# A nanobody interface with archaeal ribosomal protein eS24

## The starting design

The target is eS24, an archaeal protein of the small ribosomal subunit, and the binder is a 122-residue nanobody. Both chains are numbered sequentially, without antibody-specific numbering.

Target sequence: MTIVIIERKENKLLKRKELKATVKDQTTTPSRVSIIQALAKSEKAKPECIIIKSISTLYGSRAATIELFIYDSAESLQRIESIHKKSKKHAPEEKKKEGAE

Starting design: QVQLQESGGGLVQAGGSLRLSCAKSGRGYSIYRMGWFRQAPGKEREFVAAINWDFGTPNYADSVKGRFTILRDKGMNTAYLQMNSLEPEDTAVYYCAALLWDDDDDENYFFWGQGTQVTVSS

A model of the two together, with the target as the first chain:
Amino acid sequence: MTIVIIERKENKLLKRKELKATVKDQTTTPSRVSIIQALAKSEKAKPECIIIKSISTLYGSRAATIELFIYDSAESLQRIESIHKKSKKHAPEEKKKEGAE
Amino acid sequence: QVQLQESGGGLVQAGGSLRLSCAKSGRGYSIYRMGWFRQAPGKEREFVAAINWDFGTPNYADSVKGRFTILRDKGMNTAYLQMNSLEPEDTAVYYCAALLWDDDDDENYFFWGQGTQVTVSS
Repeated sequence: MTIVIIERKENKLLKRKELKATVKDQTTTPSRVSIIQALAKSEKAKPECIIIKSISTLYGSRAATIELFIYDSAESLQRIESIHKKSKKHAPEEKKKEGAE
Repeated sequence: QVQLQESGGGLVQAGGSLRLSCAKSGRGYSIYRMGWFRQAPGKEREFVAAINWDFGTPNYADSVKGRFTILRDKGMNTAYLQMNSLEPEDTAVYYCAALLWDDDDDENYFFWGQGTQVTVSS
């Protein structure tokens, strides 16, 4: 597995690095575990400080594009990510859809 | 939909132990990280512990290191927080917090449980 960093930005306000990377020579769908292990090694970061935001597989190719954050600490990661909560089903208004789900 | 089912709170004397549980149910998401925050009356919510679901790596706030242990059971989609040597300062509402991956849009979302009261009497 080869990971190439194509964008790198430091966000000092949020105490994290914001990265975009390409994974190459992938024979199957990339797993978060393998990606995080490789990034932890190459970026000299703790796995618990890395969070994958998205993985976009390039259809018809052996590459995937990854967006990720590397936080200064696991506590910062947990605190910041808890603020950006979003739920597709969490609507504040009363849905008259009588809960058939 | 996704639900976080919490249990295990209650009243205990100082020096005692409690174990909290948080189980994720519902379809459509997979667990990325799971853990707890707590909030005492009049204080801000603070991080307690979390576990990376894939690696099993725990992380703890300094105030609980050595006393609390977080574990996960991947087969049961459940995390456990074993709280030993409890002190009155641990009194708070403990909220399960989960970072879940939505396989449909390849993004993650943060979910909160409803909270479990833990009271440690002196």

The binder's CDR3 lies along the target's Ile52–Ile55 strand and reaches the loop carrying Lys88. CDR1 sits near target Ile51, CDR2 covers helical residues from Val33 to Glu48, and framework aromatics face target Glu75, Gln78 and Ser82.

All structures and outcomes here are computed, and none has been checked by experiment. Each design is built from and compared with the best so far, called the incumbent. Changes always refer to binder residues.

## The aromatics of CDR1 and CDR3

The first design combines Y29F in CDR1 with Y109S in CDR3. Tyr29 grazes target Lys88, and Tyr109 rests against Ser87 and Lys88. The binder is predicted to hold the target about as tightly as before, and the incumbent stays. Neither new residue keeps a steady contact, and binder Asp102 loses its salt bridge to Lys88, so these interactions appear dispensable here.

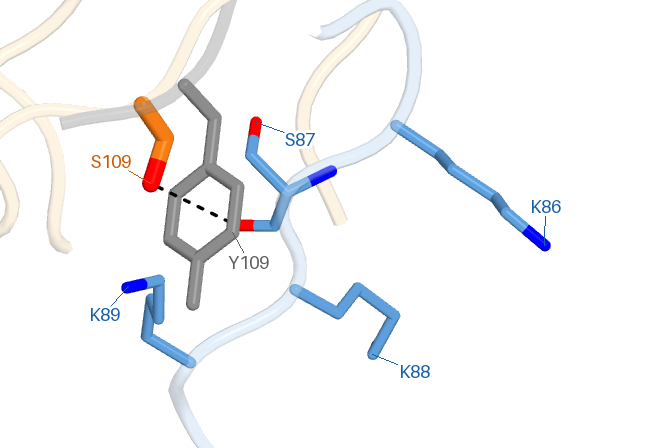
Y109S beside target Lys86–Lys89, with the old side chain gray, the new one orange and target residues blue. Throughout, dashed lines are the polar contacts of just the one model drawn; the text follows the consensus of the predictions, so the two can differ.

Y32N replaces a CDR1 tyrosine that lies against target Ile36 and Ile51 and hydrogen-bonds to the Ile52 backbone. Predicted engagement intensifies greatly, and this design becomes the incumbent. Asn32 has no steady target contact, and binder Leu99 loses touch with Ile51, so the contacts do not explain the gain. The bulky ring may have hindered the fit of its neighbors.

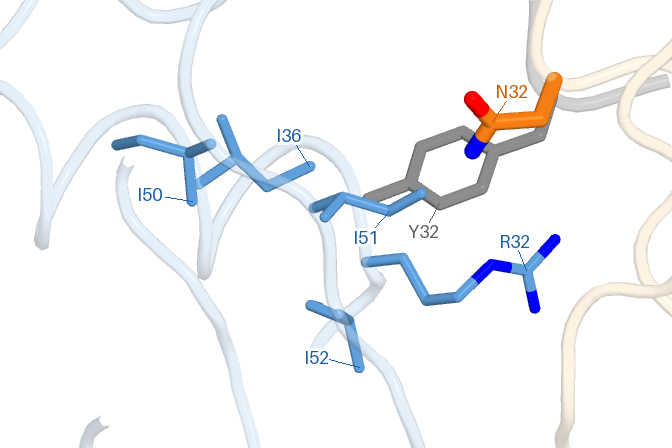
Y32N near target Arg32, Ile36 and Ile50–Ile52.

F110Y adds a hydroxyl to a CDR3 ring that contacts target Glu81, Ser82 and Lys85. It leaves an equally good binder in the prediction and is not retained. Tyr110 keeps Glu81 and Ser82 but not Lys85, suggesting that either ring suits this polar surface.

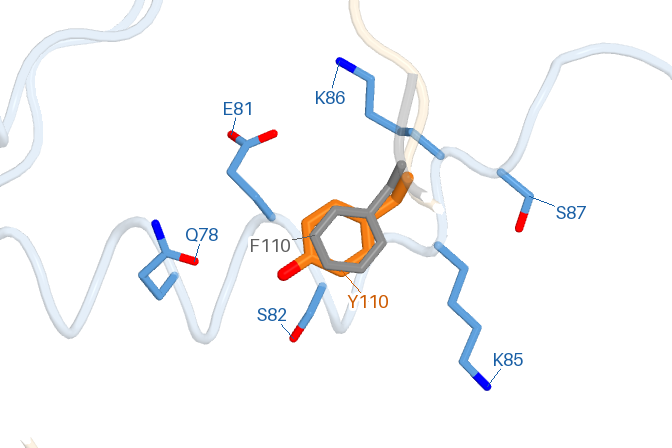
F110Y near target Glu81, Ser82 and Lys85.

## CDR3 along the strand and adjoining helix

The binder next receives D106V and F110K. Asp106 lies against target Ile55 and shares a backbone hydrogen bond with it, while Phe110 covers Glu81, Ser82 and Lys85. What follows is a large predicted impairment, and the pair is dropped. The complex has no reliable modelled arrangement. Branched valine may strain the backbone pairing, or Lys110 may be repelled by nearby target lysines, but the two effects cannot be separated.

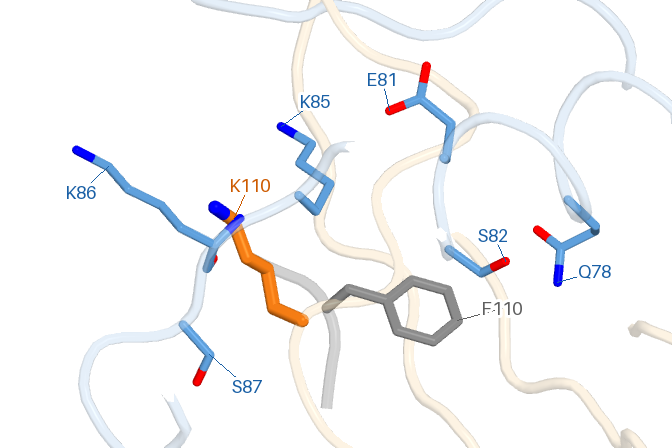
F110K, overlaid on the incumbent's pose, near target Glu81, Ser82, Lys85 and Lys86.

E107D shortens an acidic side chain that brushes target Lys53 and Ser54. The modelled grip is looser than the incumbent's, so Glu107 stays. Asp107 only skims Lys53, and the bond between binder Asp106 and target Ile55 disappears. The shorter side chain may disturb how the loop meets the strand.

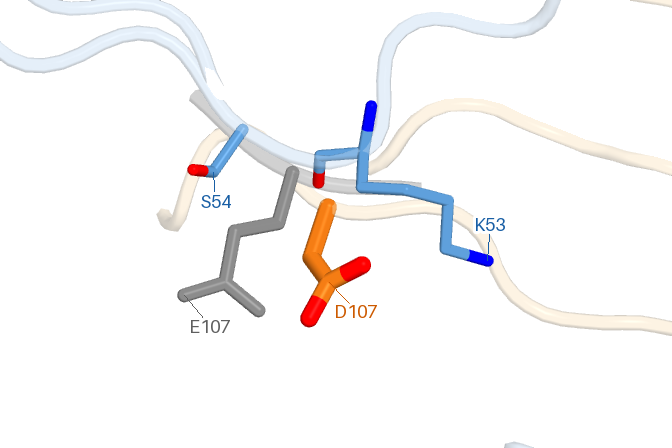
E107D beside target Lys53 and Ser54.

## CDR1 and CDR2 against the helices

R33F in CDR1 is paired with T57K in CDR2. Arg33 hydrogen-bonds to the backbone of target Glu48 and Ile50 and touches Leu77, while Thr57 contacts Glu48. Engagement likely intensifies in the model, and both changes enter the incumbent. Phe33 spreads over Leu77, Gln78 and Glu81, and Lys57 forms a salt bridge with Glu48. Added nonpolar packing and charge pairing are both plausible contributors, and neither is tested alone.

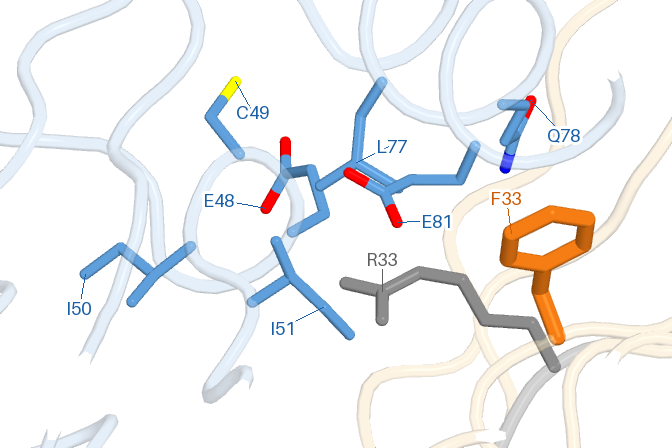
R33F among target Glu48, Ile50, Leu77, Gln78 and Glu81.

N59Q and F111Y alter Asn59 in CDR2, which contacts target Glu75, and Phe111 in CDR3, which grazes Lys88. They leave a weaker predicted binder and are discarded. Gln59 still meets Glu75 and Tyr111 reaches target His90, but the backbone bond to Ile55 is lost. That loss may outweigh the new contact, though it cannot be assigned to either change.

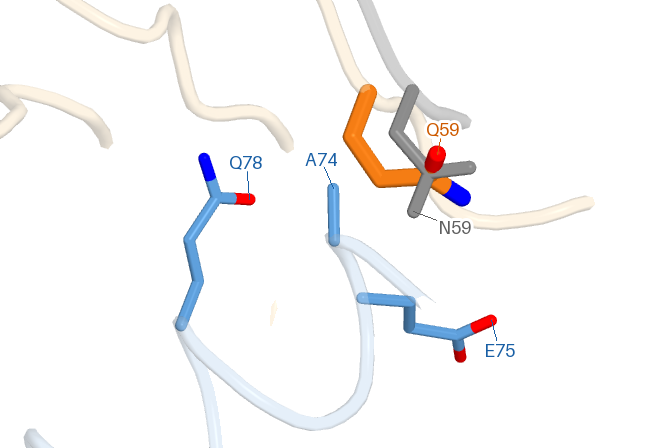
N59Q facing target Ala74, Glu75 and Gln78.

## The rings and their neighbors at positions 101, 32 and 33

W101Y replaces the CDR3 tryptophan that spans target Arg32, Ile52, Ser54 and Ile55. The predicted result is a severe impairment, and Trp101 is kept. Tyr101 makes only glancing contact with the strand, and the backbone bond to Ile55 breaks. The larger indole probably fills a space that a single ring cannot, steadying the rest of the loop.

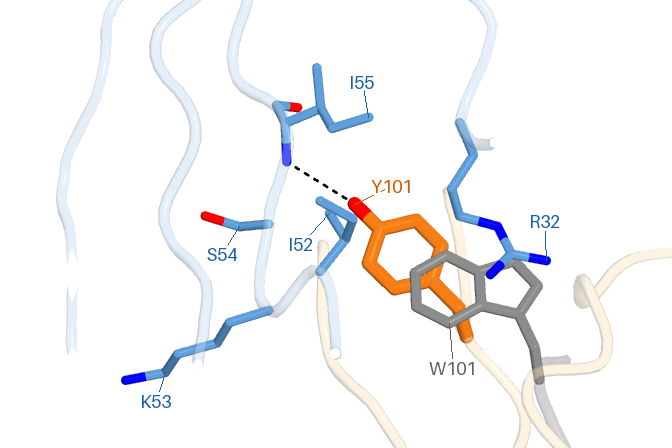
W101Y against target Arg32 and Ile52–Ile55.

N32Y restores the original tyrosine, together with F33I. In the incumbent, Asn32 now hydrogen-bonds to target Arg32 and touches Ile51, and Phe33 covers Leu77, Gln78 and Glu81. The binder is expected to hold on far more loosely, and the incumbent stands. No dependable pose emerges. The result agrees with the earlier benefit of removing Tyr32, although losing the Phe33 ring may also matter.

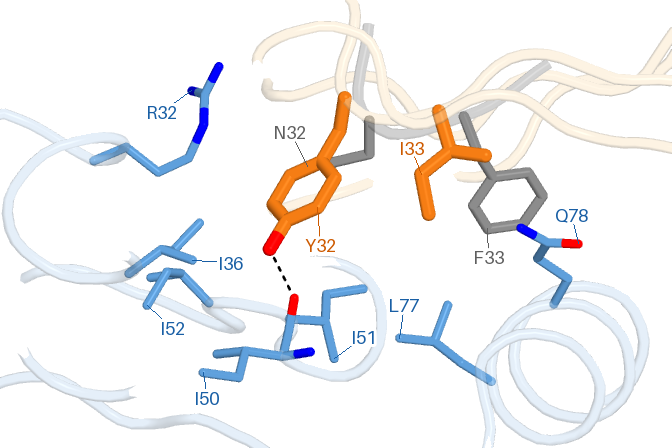
N32Y and F33I near target Arg32, Ile36, Ile51, Leu77 and Gln78.

## Position 59 and the strand edge

N59L comes with D106A. Asn59 touches target Glu75, and Asp106 lies against Ile55, bonded backbone to backbone. Computed engagement strengthens, making this design the incumbent. Leu59 extends across Ala74, Glu75 and Gln78, probably covering the nonpolar parts of that helix face. Ala106 preserves both interactions with Ile55, so they do not require the carboxylate.

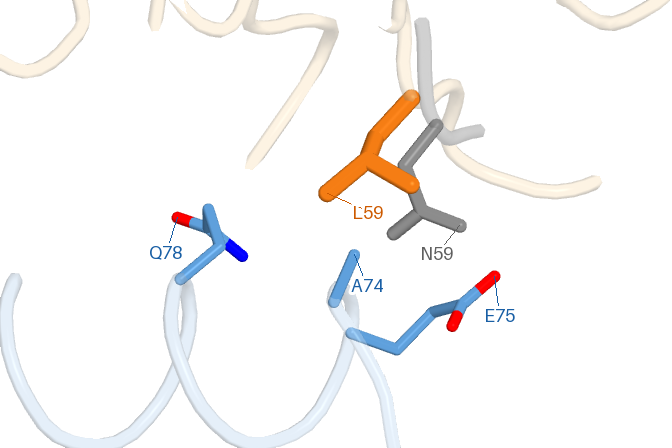
N59L against target Ala74, Glu75 and Gln78.

L59N alone reverses one of those changes, removing the leucine from target Ala74, Glu75 and Gln78. It yields a weaker binder by prediction, so Leu59 remains. Asn59 reaches only Ala74. This comparison isolates a benefit of leucine, likely from its broader hydrophobic contact, while the contribution of D106A stays unknown.

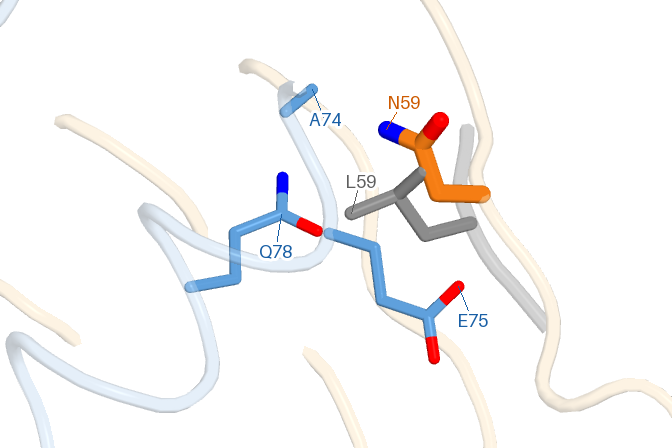
L59N facing target Ala74, Glu75 and Gln78.

## CDR1 and position 106

Y29K and N32S replace Tyr29, which leans on target Lys88, and Asn32, which hydrogen-bonds to target Arg32. Modelled binding suffers a large impairment, and neither is kept. Lys29 finds no stable partner, Ser32 hardly reaches Arg32, and the backbone bond to Ile55 is lost. Serine may be too short, and lysine may be unwelcome near Lys88.

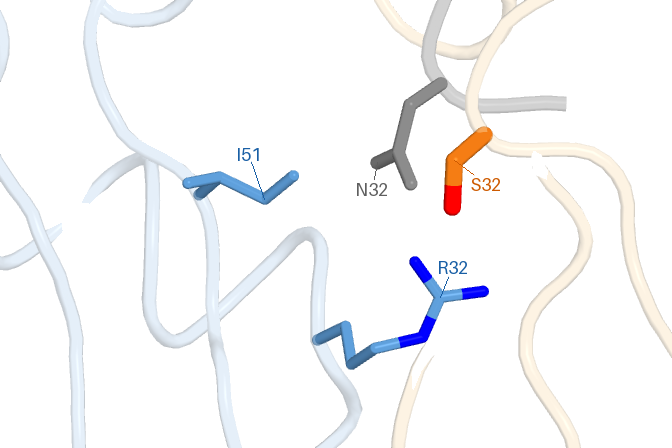
N32S near target Arg32 and Ile51.

A106Y puts a large ring where alanine touches target Ile55 and pairs with its backbone. The predicted hold is about as tight as the incumbent's, and Ala106 stays. Tyr106 maintains both interactions, although binder Ser30 loses its hydrogen bond to target Arg32. The site apparently accepts bulk without rewarding it.

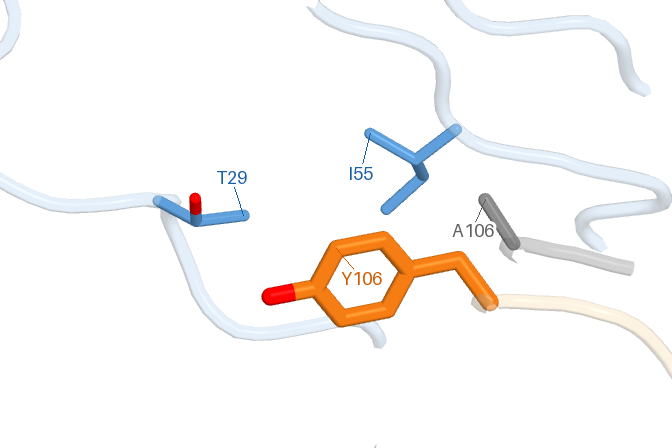
A106Y near target Thr29 and Ile55.

Y29K returns with A106V, affecting the Tyr29 contact with target Lys88 and the Ala106 pairing with Ile55. Predicted engagement fades, and the incumbent is unchanged. Lys29 again lacks a steady contact, and binder Asp102 and Asp105 lose their salt bridges to Lys88. Val106 touches Ser54 and Ile55 but forms no backbone bond. Branching close to the backbone may matter more than size here, although valine is never tested alone.

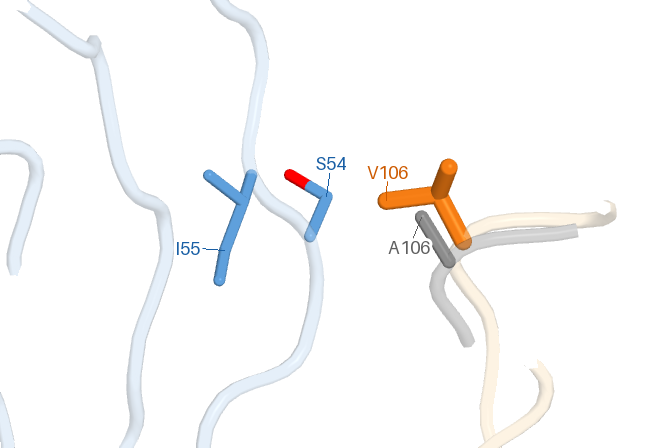
A106V beside target Ser54 and Ile55.

## The helix face and the strand backbone

L59T accompanies F110Y. Leu59 covers target Ala74, Glu75 and Gln78, while Phe110 now touches Ser82 and bonds backbone to backbone with Lys86. The pair leaves a weaker modelled binder and is set aside. Thr59 hydrogen-bonds to Gln78 and touches Glu75 but gives up Ala74, whereas Tyr110 keeps the phenylalanine's contacts. Since F110Y was neutral earlier, reduced packing at position 59 is the likelier cause.

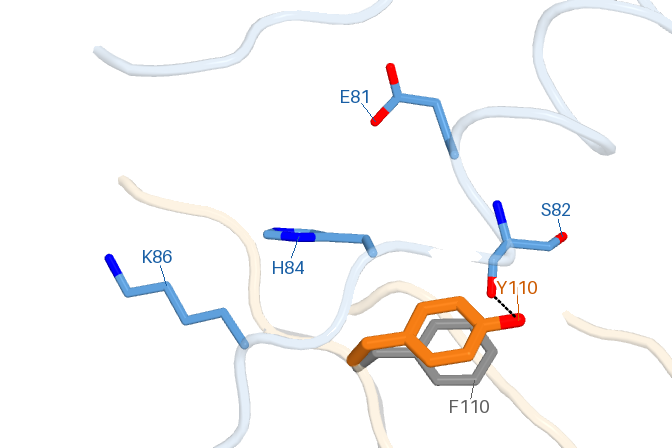
F110Y near target Glu81, Ser82, His84 and Lys86.

N108W replaces a CDR3 asparagine that hydrogen-bonds to the backbone of target Ile52. A large impairment of predicted binding follows, and Asn108 is retained. The variant cannot be placed on the target with confidence. Tryptophan probably both forfeits the hydrogen bond and crowds the strand edge.

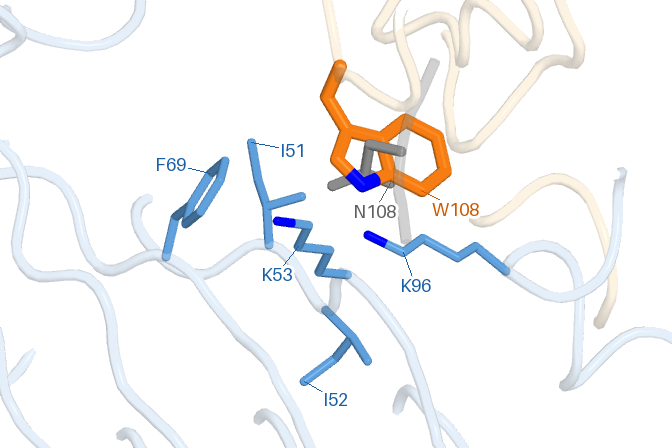
N108W near target Ile51–Lys53, Phe69 and Lys96.

## The resulting complex

The best design overall carries Y32N, R33F, T57K, N59L and D106A. It is predicted to bind far better than the starting design, with a confidently modelled interface.

Final design: QVQLQESGGGLVQAGGSLRLSCAKSGRGYSINFMGWFRQAPGKEREFVAAINWDFGKPLYADSVKGRFTILRDKGMNTAYLQMNSLEPEDTAVYYCAALLWDDDDAENYFFWGQGTQVTVSS

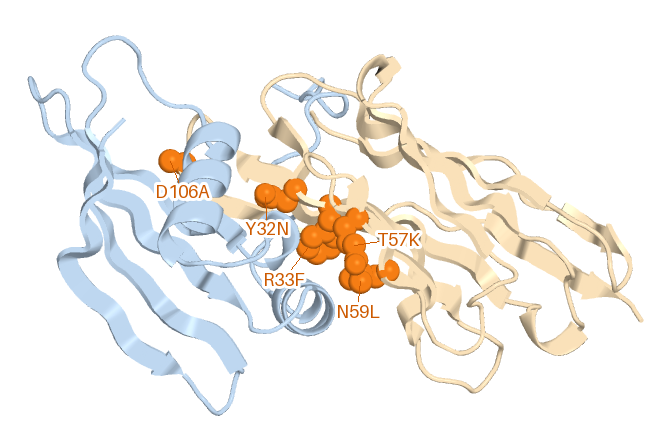
The final complex, with the target pale blue, the binder pale orange and side chains that differ from the start as orange spheres.

## What the target wants from a binder

Along the target's Ile52–Ile55 strand, the predictions favor tryptophan at binder position 101, asparagine at 108 and glutamate over aspartate at 107. They also favor keeping the backbone bond from position 106 to Ile55, which alanine, aspartate and tyrosine can all support.

Near target Arg32, the preferred binder residue at position 32 is the compact, polar asparagine. On the Ala74–Ser82 helix face, the predictions favor leucine at 59 and accept phenylalanine or tyrosine at 110. Phe33 on that face and Lys57 beside target Glu48 are favored as a pair. Binder Phe55 against Val33, Ile36, Gln37 and Pro47, and Asp102 and Asp105 at Lys88, also belong to the final interface but were never varied.

The predictions argue against tyrosine at 32, a smaller ring at 101, tryptophan at 108 and polar replacements for Leu59. Lysine at 29 or 110, serine at 32, isoleucine at 33 and valine at 106 also look unfavorable, though each appears only alongside another change.